Mutations in an antibody Fv designed against a DUF427 domain protein

The starting design is an antibody Fv that sits mainly on loops of a DUF427 domain-containing protein from Rhodospirillales. Its heavy chain covers an acidic stretch, and its light chain lies against a neighboring patch of histidines and aromatic rings. All structures and binding effects here come from computational prediction, not measurement.

Target sequence: MGNTNSNSGPGYAKHPDHKVIVERHPGRHRIVINGEVVADSSDTLLMNESGYERVHYFPCKDVRMDMMPSNTHHTFCPFKGEASYWDFDASGGLVENAAWGYLEPFDEVSELKGFVAFDTEKIDEIIFG

Starting design: VH: EVQLVESGGGLVQPGGSLRLSCAASGLKVSRASIRWVRQAPGKGLEWVSLINRSGEIYYADSVKGRFIISRHNSKNILYLQMNSLRAEDTAVYFCARIHEHRPEVVWGQGTAVTVSA VL: DIQLTQSPSFLSASVGDRVTITCRASQGIRILLAWYQQKPGRAPKLLIYAAFVLASGVPSRFSGSGSGTVFTLTISSLQPEDFATYYCQQFNNYPLTFGQGTKLEIK

A model of the two together, with the target as the first chain:
């Protein structure tokens, strides 16, 4: 799904009022997991989606991807695409599915390509400033 | 993998007290929005209480003033202290977490509470 | 408090049937409604989030629609494993109330 001649999300046809708004989020943001700064960026995106809390997306260049092995877990969103998942592997132990991202996001949210978000239930903190 | 396991249910007399526990793994209770939901025998689901990520606490009117939700962050446990119990509090009690960014819910197996003279 | 009223409360249907369950809210809740399936002796299972988003692992024969005060859950071709009780729950306002449930039985 989502890998044909166009990459439009199939959910929008049935739910044209569903909104996924992605905007540049000004300021410096940092993610801490098990005492480690995993992400530190001034180039983040803020995603607002109908029915969900806001999500901070970090460009992969500003994320410790060297500490984040990918795994085989995938989920599907009819508005955003197939999400891939990463663990966080550090001295405090493995944190499964600590982050997700859309490798081939649907056209409607193409800005998310090259970004990952963190599971806020598994992080110590998100720092603003 | 996220798991929730309830414990502490049992038989108690009206007016008595009982503390339920919800032990979590794979998430931090201090960072999650976790709720208690109950189901009386042969009846539907009833939301009971919630503590959200910012620590705000909410109760159903039927339990307000009698039940106290709390968490022990270092043990990663959510509690429900149930006081002044009544026969109508008889139910299976579930803890549950709805992920705030994905359509994912984790439920525990439930723990049974019976309030009977 | 927001009251949710499901209709019907009880439904008898055959395998292969198209089934529709309605949830009506006493006031507007935008799209902030979830659908759950529950089998006897089991914890509920999320089917639909935010009125129409299918939860992970849920078969595509399930769908949701609606906004405001009227919502529907549809099963396009009923399967034997779909006989269960179905609940709606709103998450617009505290308390996070459930509908009274719809029991779906085999005809």
């Amino acid at each position: 799904m989502g890998n044909t001649n166009s990459n439009s999300g199939p959910g929008y046809a049935k739910h044209p009022d569903h909104k996924v708004i992605v905007e540049r989020h000004p300021g410096r943001h940092r993610i801490v997991i098990n005492g480690e700064v995993v992400a530190d960026s001034s180039d983040t995106l803020l995603m607002n989606e109908s029915g969900y809390e806001r999500v901070h997306y970090f460009p992969c260049k500003d994320v410790r991807m060297d500490m984040m092995p990918s795994n085989t877990h995938h989920t599907f969103c009819p508005f955003k695409g197939e999400a891939s998942y990463w663990d966080f592997d550090a001295s405090g132990g493995l944190v499964e599915n600590a982050a997700w991202g859309y490798l081939e996001p649907f056209d409607e949210v193409s800005e998310l390509k090259g970004f990952v978000a963190f599971d806020t239930e598994k992080i110590d903190e998100i720092i603003f400033g | 993998e996220v798991q929730l396991v309830e414990s502490g249910g049992g038989l108690v007399q009206p007016g008595g007290s009982l503390r339920l526990s919800c032990a979590a793994s794979g998430l931090k209770v201090s960072r999650a929005s976790i709720r208690w939901v109950r189901q009386a025998p042969g009846k539907g689901l009833e939301w009971v209480s919630l503590i959200n990520r910012s620590g705000e606490i909410y109760y159903a009117d039927s339990v307000k003033g009698r039940f106290i939700i709390s968490r022990h962050n270092s043990k990663n446990i959510l509690y429900l202290q149930m006081n002044s119990l009544r026969a109508e509090d008889t139910a299976v009690y579930f803890c549950a977490r709805i992920h705030e960014h994905r359509p994912e819910v984790v439920w525990g197996q439930g723990t049974a509470v019976t309030v009977s003279a | 408090d927001i009251q949710l009223t499901q209709s019907p409360s009880f439904l008898s249907a055959s395998v292969g049937d198209r089934v529709t369950i309605t949830c009506r809210a006493s006031q507007g809740i935008r799209i902030l409604l979830a659908w759950y399936q529950q089998k006897p002796g089991r914890a509920p299972k999320l089917l639909i989030y935010a009125a129409f988003v299918l939860a992970s692992g849920v078969p595509s024969r399930f769908s949701g629609s609606g906004s405001g005060t009227v919502f529907t859950l549809t099963i396009s071709s009923l399967q034997p494993e779909d006989f269960a009780t179905y609940y709606c729950q709103q998450f617009n306002n505290y308390p996070l109330t459930f509908g009274q449930g719809t029991k779906l039985e085999i005809k």

Binder residues carry the prefix H: or L: and are numbered sequentially along each chain; unprefixed residues belong to the target. At the start, H:Lys28, H:Arg97 and H:Arg102 form salt bridges with Asp124, Glu121 and Asp119, respectively. H:Arg53 hydrogen-bonds to Thr120, and H:Glu100 pairs its backbone with that of Glu53. L:Tyr49 rests on Tyr52, and L:Phe52 against His15, His18 and Phe79.

The variant H:p.Arg97Gly + L:p.Leu32Glu scores below the starting design. The model cannot place it with confidence, so only the old contacts offer clues. Glycine in CDR-H3 gives up the arginine's salt bridge and packing with Glu121, while glutamate puts a charge in CDR-L1 where leucine grazed Gly51. Either could be costly against an acidic target.

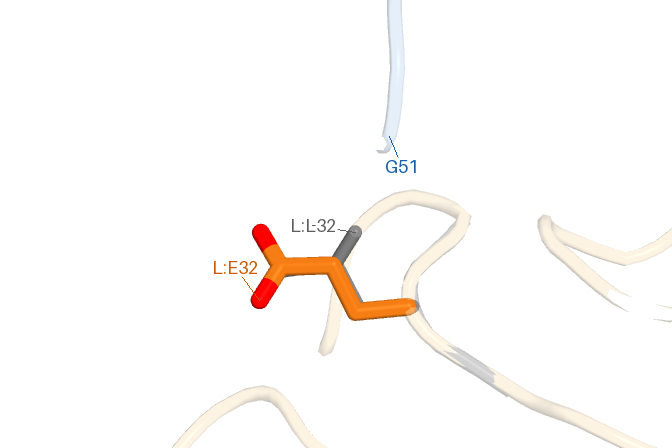
L:p.Leu32Glu near Gly51, laid onto the earlier design's pose, with the old side chain gray, the new one orange and target residues blue. In every panel, a dashed line is a polar contact in that particular model; only those that persist from model to model count as bonds in the text.

H:p.Leu27Tyr + H:p.Arg97Lys + H:p.Glu100Asp + L:p.Ala50Ser is predicted to bind worse than the starting design, and its pose is uncertain. Lysine keeps the charge that faced Glu121 but lacks arginine's flat, branched tip, and aspartate preserves the like-charge pairing with Glu53. H:Leu27 and L:Ala50 had only brushed Glu121 and Gly51. The loss cannot be assigned to one mutation.

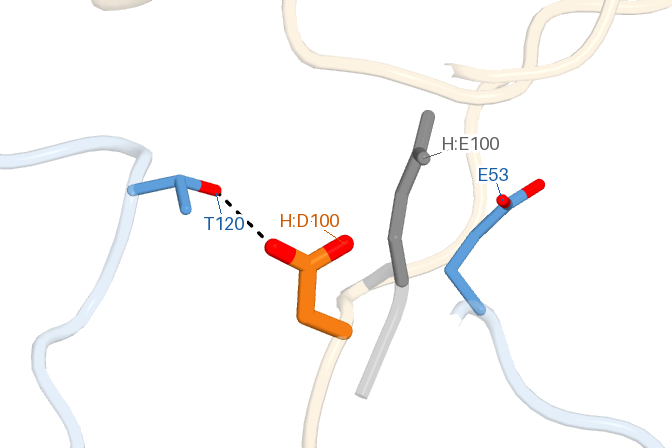
H:p.Glu100Asp with Glu53 and Thr120.

H:p.Leu27Lys + L:p.Tyr49Leu is less likely to bind than the start, by the model. A lysine near Glu121 looks complementary, but with no reliable pose there is no evidence of a salt bridge. Leucine at framework position L:49 removes the tyrosine that packed on Tyr52 and hydrogen-bonded to the Gly51 backbone, which may matter in this pose.

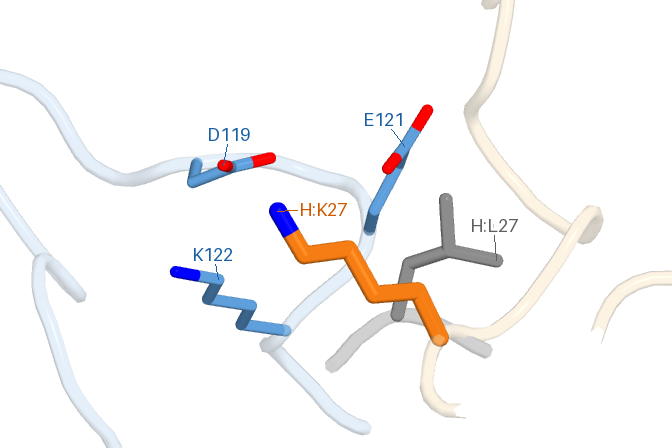
H:p.Leu27Lys with Asp119, Glu121 and Lys122.

L:p.Leu32Gln + L:p.Tyr49Asp is predicted to be damaging relative to the start, and its placement is unresolved. Both mutations put polar groups near Gly51 and Tyr52, where leucine and tyrosine offered nonpolar surface. Shielding such groups from water without partners would be costly. The starting design remains the running best.

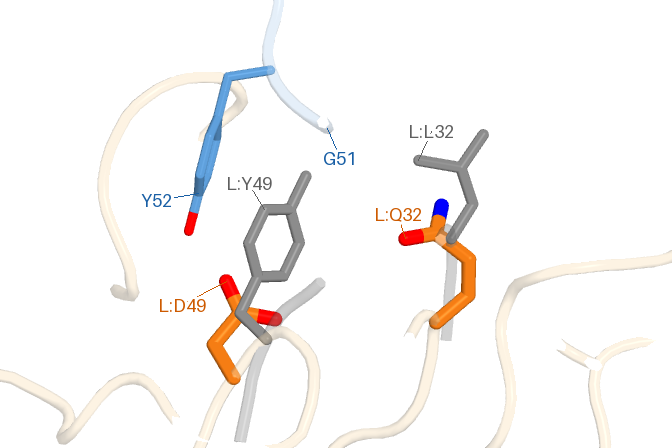
L:p.Tyr49Asp and L:p.Leu32Gln with Gly51 and Tyr52.

H:p.Arg53Thr + H:p.Glu100Gln scores far above the starting design and becomes the running best. The pose shifts. In CDR-H2, the arginine's contact with Thr120 gives way to a threonine that packs on the target's Glu53 and hydrogen-bonds to it through both backbone and side chain. H:Asn52 joins in against that glutamate. In CDR-H3, glutamine loses the backbone pairing with Glu53, but packs on it and Val55 and bonds to the Arg54 backbone. H:Arg31 now engages Thr120 through its own backbone, while H:His101 loses its bond to Glu53.

The likely gain is that Glu53 trades a repelling carboxylate for neutral hydrogen-bond partners, though the two mutations' shares cannot be separated.

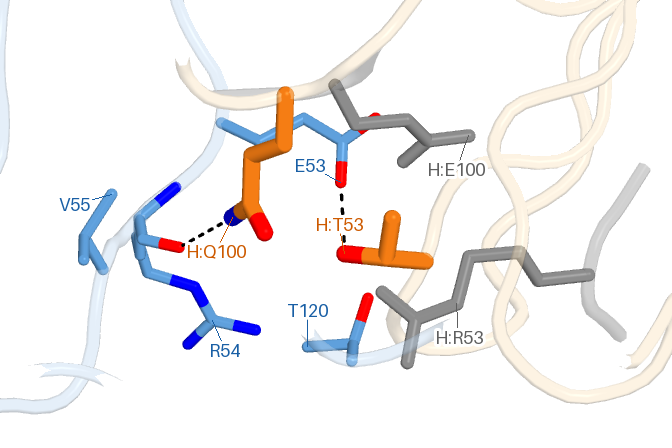
H:p.Glu100Gln and H:p.Arg53Thr with Glu53, Arg54, Val55 and Thr120.

L:p.Phe52Leu + L:p.Phe91Tyr is predicted to destabilize the complex relative to the running best. In the shifted pose, the CDR-L2 phenylalanine spans His15, Pro78 and Phe79, whereas leucine reaches only His15. Position L:91, in CDR-L3, merely skims Gly51 with either ring. H:Gln100 moves from Glu53 to Thr120, but the lost aromatic packing is the simplest explanation.

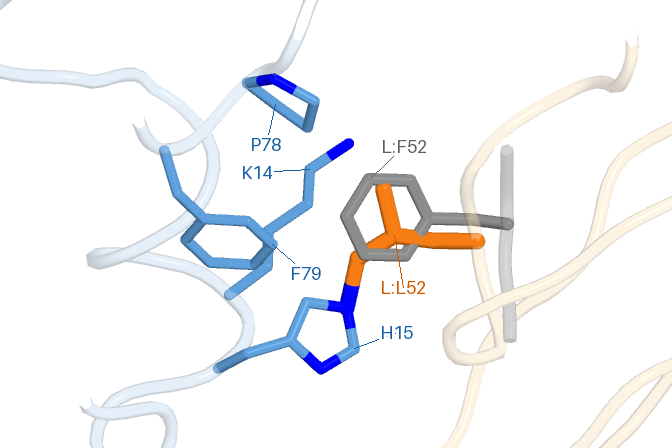
L:p.Phe52Leu with Lys14, His15, Pro78 and Phe79.

H:p.Ser33Thr + L:p.Leu32Asp is predicted to bind far worse than the running best, and no dependable pose emerges. L:Leu32 had settled against Ser50 and Gly51, where a short carboxylate would probably be poorly solvated. Threonine adds a branch to a CDR-H1 residue at the edge of Glu53 and may also contribute.

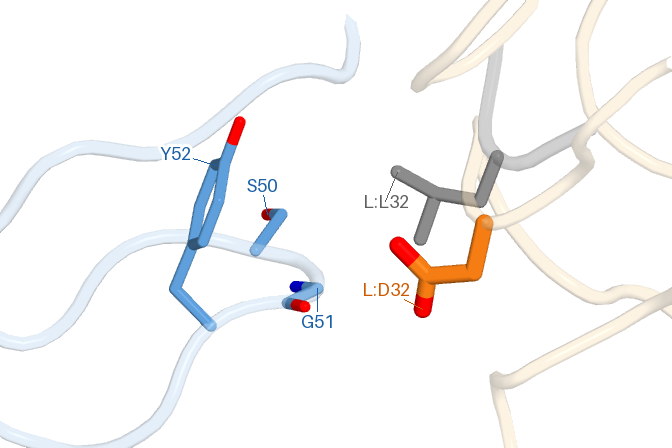
L:p.Leu32Asp with Ser50, Gly51 and Tyr52.

H:p.Arg31His + H:p.Ser33Gln is predicted to be advantageous, and both CDR-H1 mutations are carried forward. Glutamine is long enough to hydrogen-bond to Glu53, which serine hardly reached. Histidine retains the backbone bond and packing at Thr120 but drops the arginine's contacts with Ile123 and Asp124. H:Gln100 leaves Glu53 to bond with Thr120 and pack on Trp100, and L:Val53 slips off Pro78. Another neutral donor for Glu53 is a plausible source of the gain, although it is not tested alone.

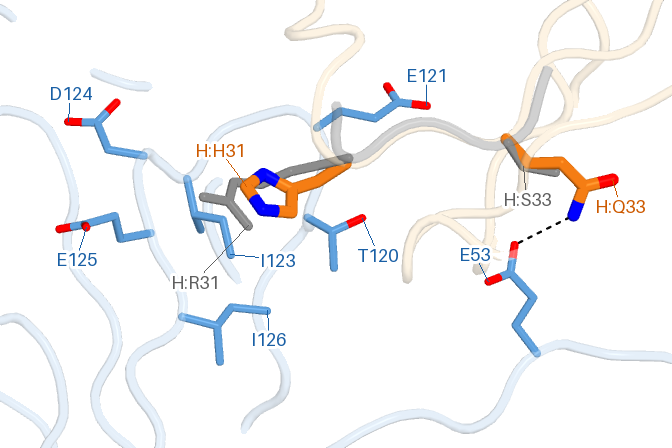
H:p.Arg31His and H:p.Ser33Gln with Glu53, Thr120, Glu121, Ile123 and Asp124.

H:p.Thr53Tyr + H:p.Gln100Trp scores far below the running best. Large rings replace the threonine bonded to Glu53 and the glutamine bonded to Thr120. They may crowd these sites and disrupt the hydrogen bonds, but the new pose is too uncertain to confirm this.

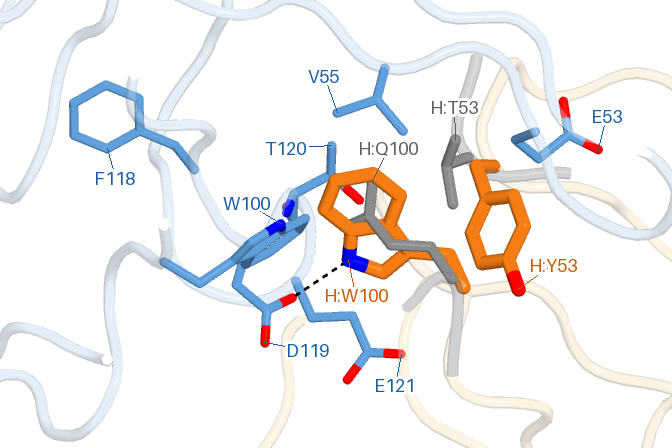
H:p.Gln100Trp and H:p.Thr53Tyr with Glu53, Val55, Trp100, Asp119 and Thr120.

H:p.Lys28Asn + H:p.Asn52Ser + H:p.Pro103Gly + L:p.Val53Leu is predicted to stabilize the complex and takes over as the running best. In CDR-H1, asparagine gives up the lysine's salt bridge with Asp124 and its packing on Lys122 and Ile123. It keeps the backbone pairing with Glu121 and adds a bond to the Ile123 backbone. The longer leucine in CDR-L2 reaches Pro78, which valine was missing. H:Ser52 mostly withdraws from Glu53, and position H:103 has no steady contact before or after.

Elsewhere, H:His31 gains a bond to the Asp124 backbone, and H:Gln100 leaves Thr120 and Trp100 for the backbone of Glu53. No single mutation can take the credit, but the Asp124 salt bridge appears dispensable.

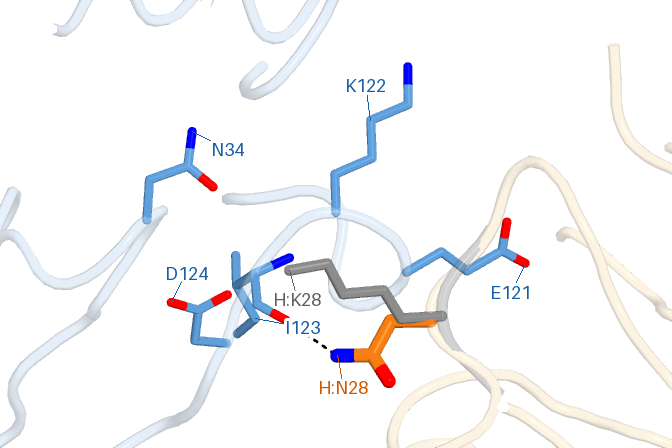
H:p.Lys28Asn with Asn34, Glu121, Lys122, Ile123 and Asp124.

L:p.Ile31Leu + L:p.Tyr49Pro is predicted to be tolerated, with little change, so the running best stays. Leucine in CDR-L1 covers His15, His18 and Phe79 just as isoleucine does. Proline nearly abandons Tyr52, and H:His31 swaps its bond to the Asp124 backbone for one to that of Thr120. L:Tyr49 thus seems to contribute little in this pose, whatever its role at the start.

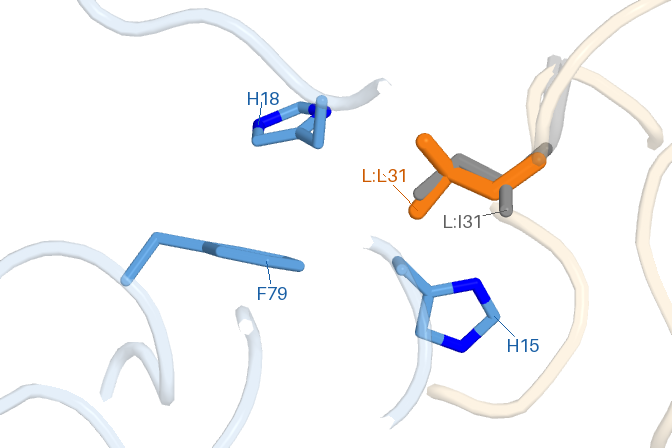
L:p.Ile31Leu with His15, His18 and Phe79.

H:p.Thr53Leu + L:p.Ile31Val + L:p.Phe52Trp + L:p.Phe91Tyr is much less likely to bind than the running best, by the model. Leucine keeps the backbone bond and packing at Glu53 but has no hydroxyl to offer it. The shorter valine holds only His15, losing His18 and Phe79. Tryptophan gains a hydrogen bond to His15 yet also lets go of Phe79, while L:Tyr91 packs on Gly51. Uncovering Phe79 and weakening the hold on Glu53 probably outweigh the new contacts.

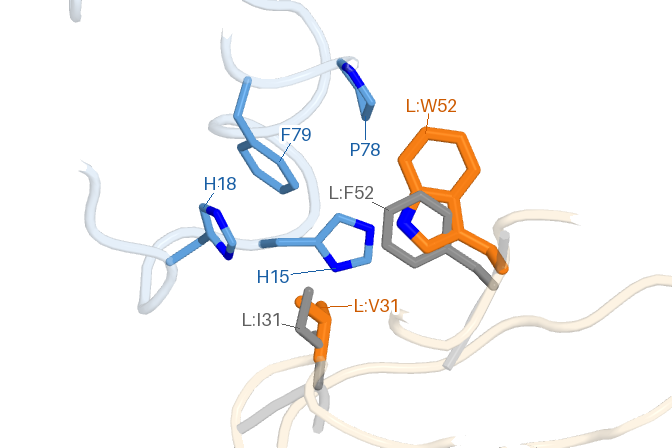
L:p.Phe52Trp and L:p.Ile31Val with His15, His18, Pro78 and Phe79.

L:p.Ile31Met + L:p.Tyr49Arg scores about level with the running best and is not kept. Methionine preserves the packing on His15, His18 and Phe79, suggesting that sufficient nonpolar reach matters more than exact shape. Arginine replaces ring packing on Tyr52 with a hydrogen bond, to no evident net effect.

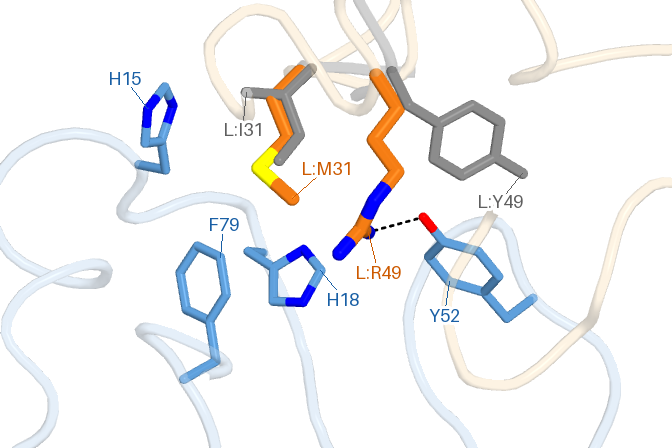
L:p.Ile31Met and L:p.Tyr49Arg with His15, His18, Tyr52 and Phe79.

H:p.His31Asn + L:p.Arg30Trp is predicted to be severely damaging relative to the running best. Asparagine loses the histidine's packing on Ile123 but bonds to the backbones of Thr120, Ile123 and Asp124. Tryptophan packs on Asp17 and His18, where the CDR-L1 arginine lay loosely near Asp17, Ser50 and Gly51. These contacts do not explain so large a drop, though removing a positive charge near Asp17 may play a part.

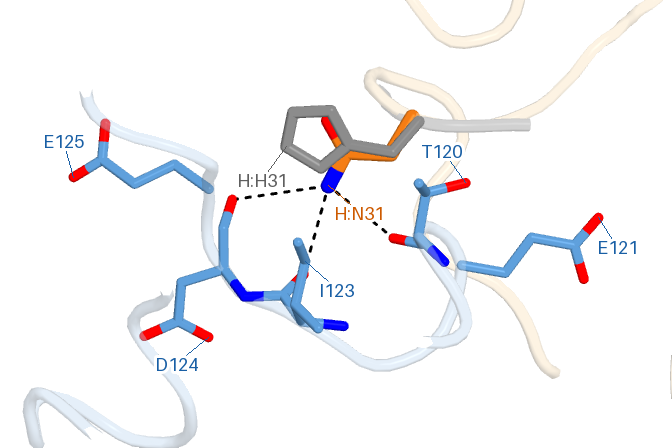
H:p.His31Asn with Thr120, Glu121, Ile123, Asp124 and Glu125.

The best design overall carries H:p.Lys28Asn + H:p.Arg31His + H:p.Ser33Gln + H:p.Asn52Ser + H:p.Arg53Thr + H:p.Glu100Gln + H:p.Pro103Gly + L:p.Val53Leu. It is predicted to bind far better than the start, with a confidently modelled interface.

Final design: VH: EVQLVESGGGLVQPGGSLRLSCAASGLNVSHAQIRWVRQAPGKGLEWVSLISTSGEIYYADSVKGRFIISRHNSKNILYLQMNSLRAEDTAVYFCARIHQHRGEVVWGQGTAVTVSA VL: DIQLTQSPSFLSASVGDRVTITCRASQGIRILLAWYQQKPGRAPKLLIYAAFLLASGVPSRFSGSGSGTVFTLTISSLQPEDFATYYCQQFNNYPLTFGQGTKLEIK

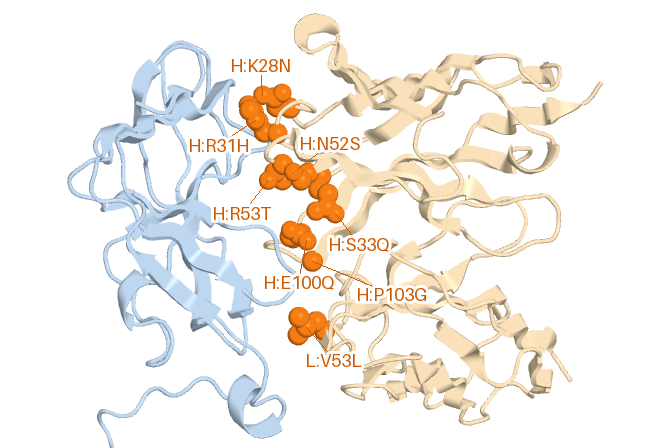
The whole final complex, with the target pale blue, the binder pale orange and side chains that differ from the start as orange spheres.

The predictions favor surrounding Glu53 with neutral hydrogen-bond donors of modest bulk: H:Gln33, H:Thr53 and H:Gln100. Along the acidic stretch, they favor keeping H:Arg97 on Glu121 and H:His99 and H:Arg102 on Asp119, while H:Asn28 and H:His31 bond along Thr120 to Asp124, largely through backbone groups. H:His101 lies against the strand residues Tyr85 and Trp100.

On the light-chain side, the modelled interface wants nonpolar cover over His15, His18, Pro78 and Phe79, supplied by L:Phe52, L:Leu53 and isoleucine, leucine or methionine at L:31. L:Leu32 covers Ser50 and Gly51, and L:49 is permissive in the final pose. Since every mutation came with others, the cautions are inferences: avoid an acid at H:100, large rings at H:53 and H:100, polar or acidic groups at L:32, and substitutions that uncover Phe79.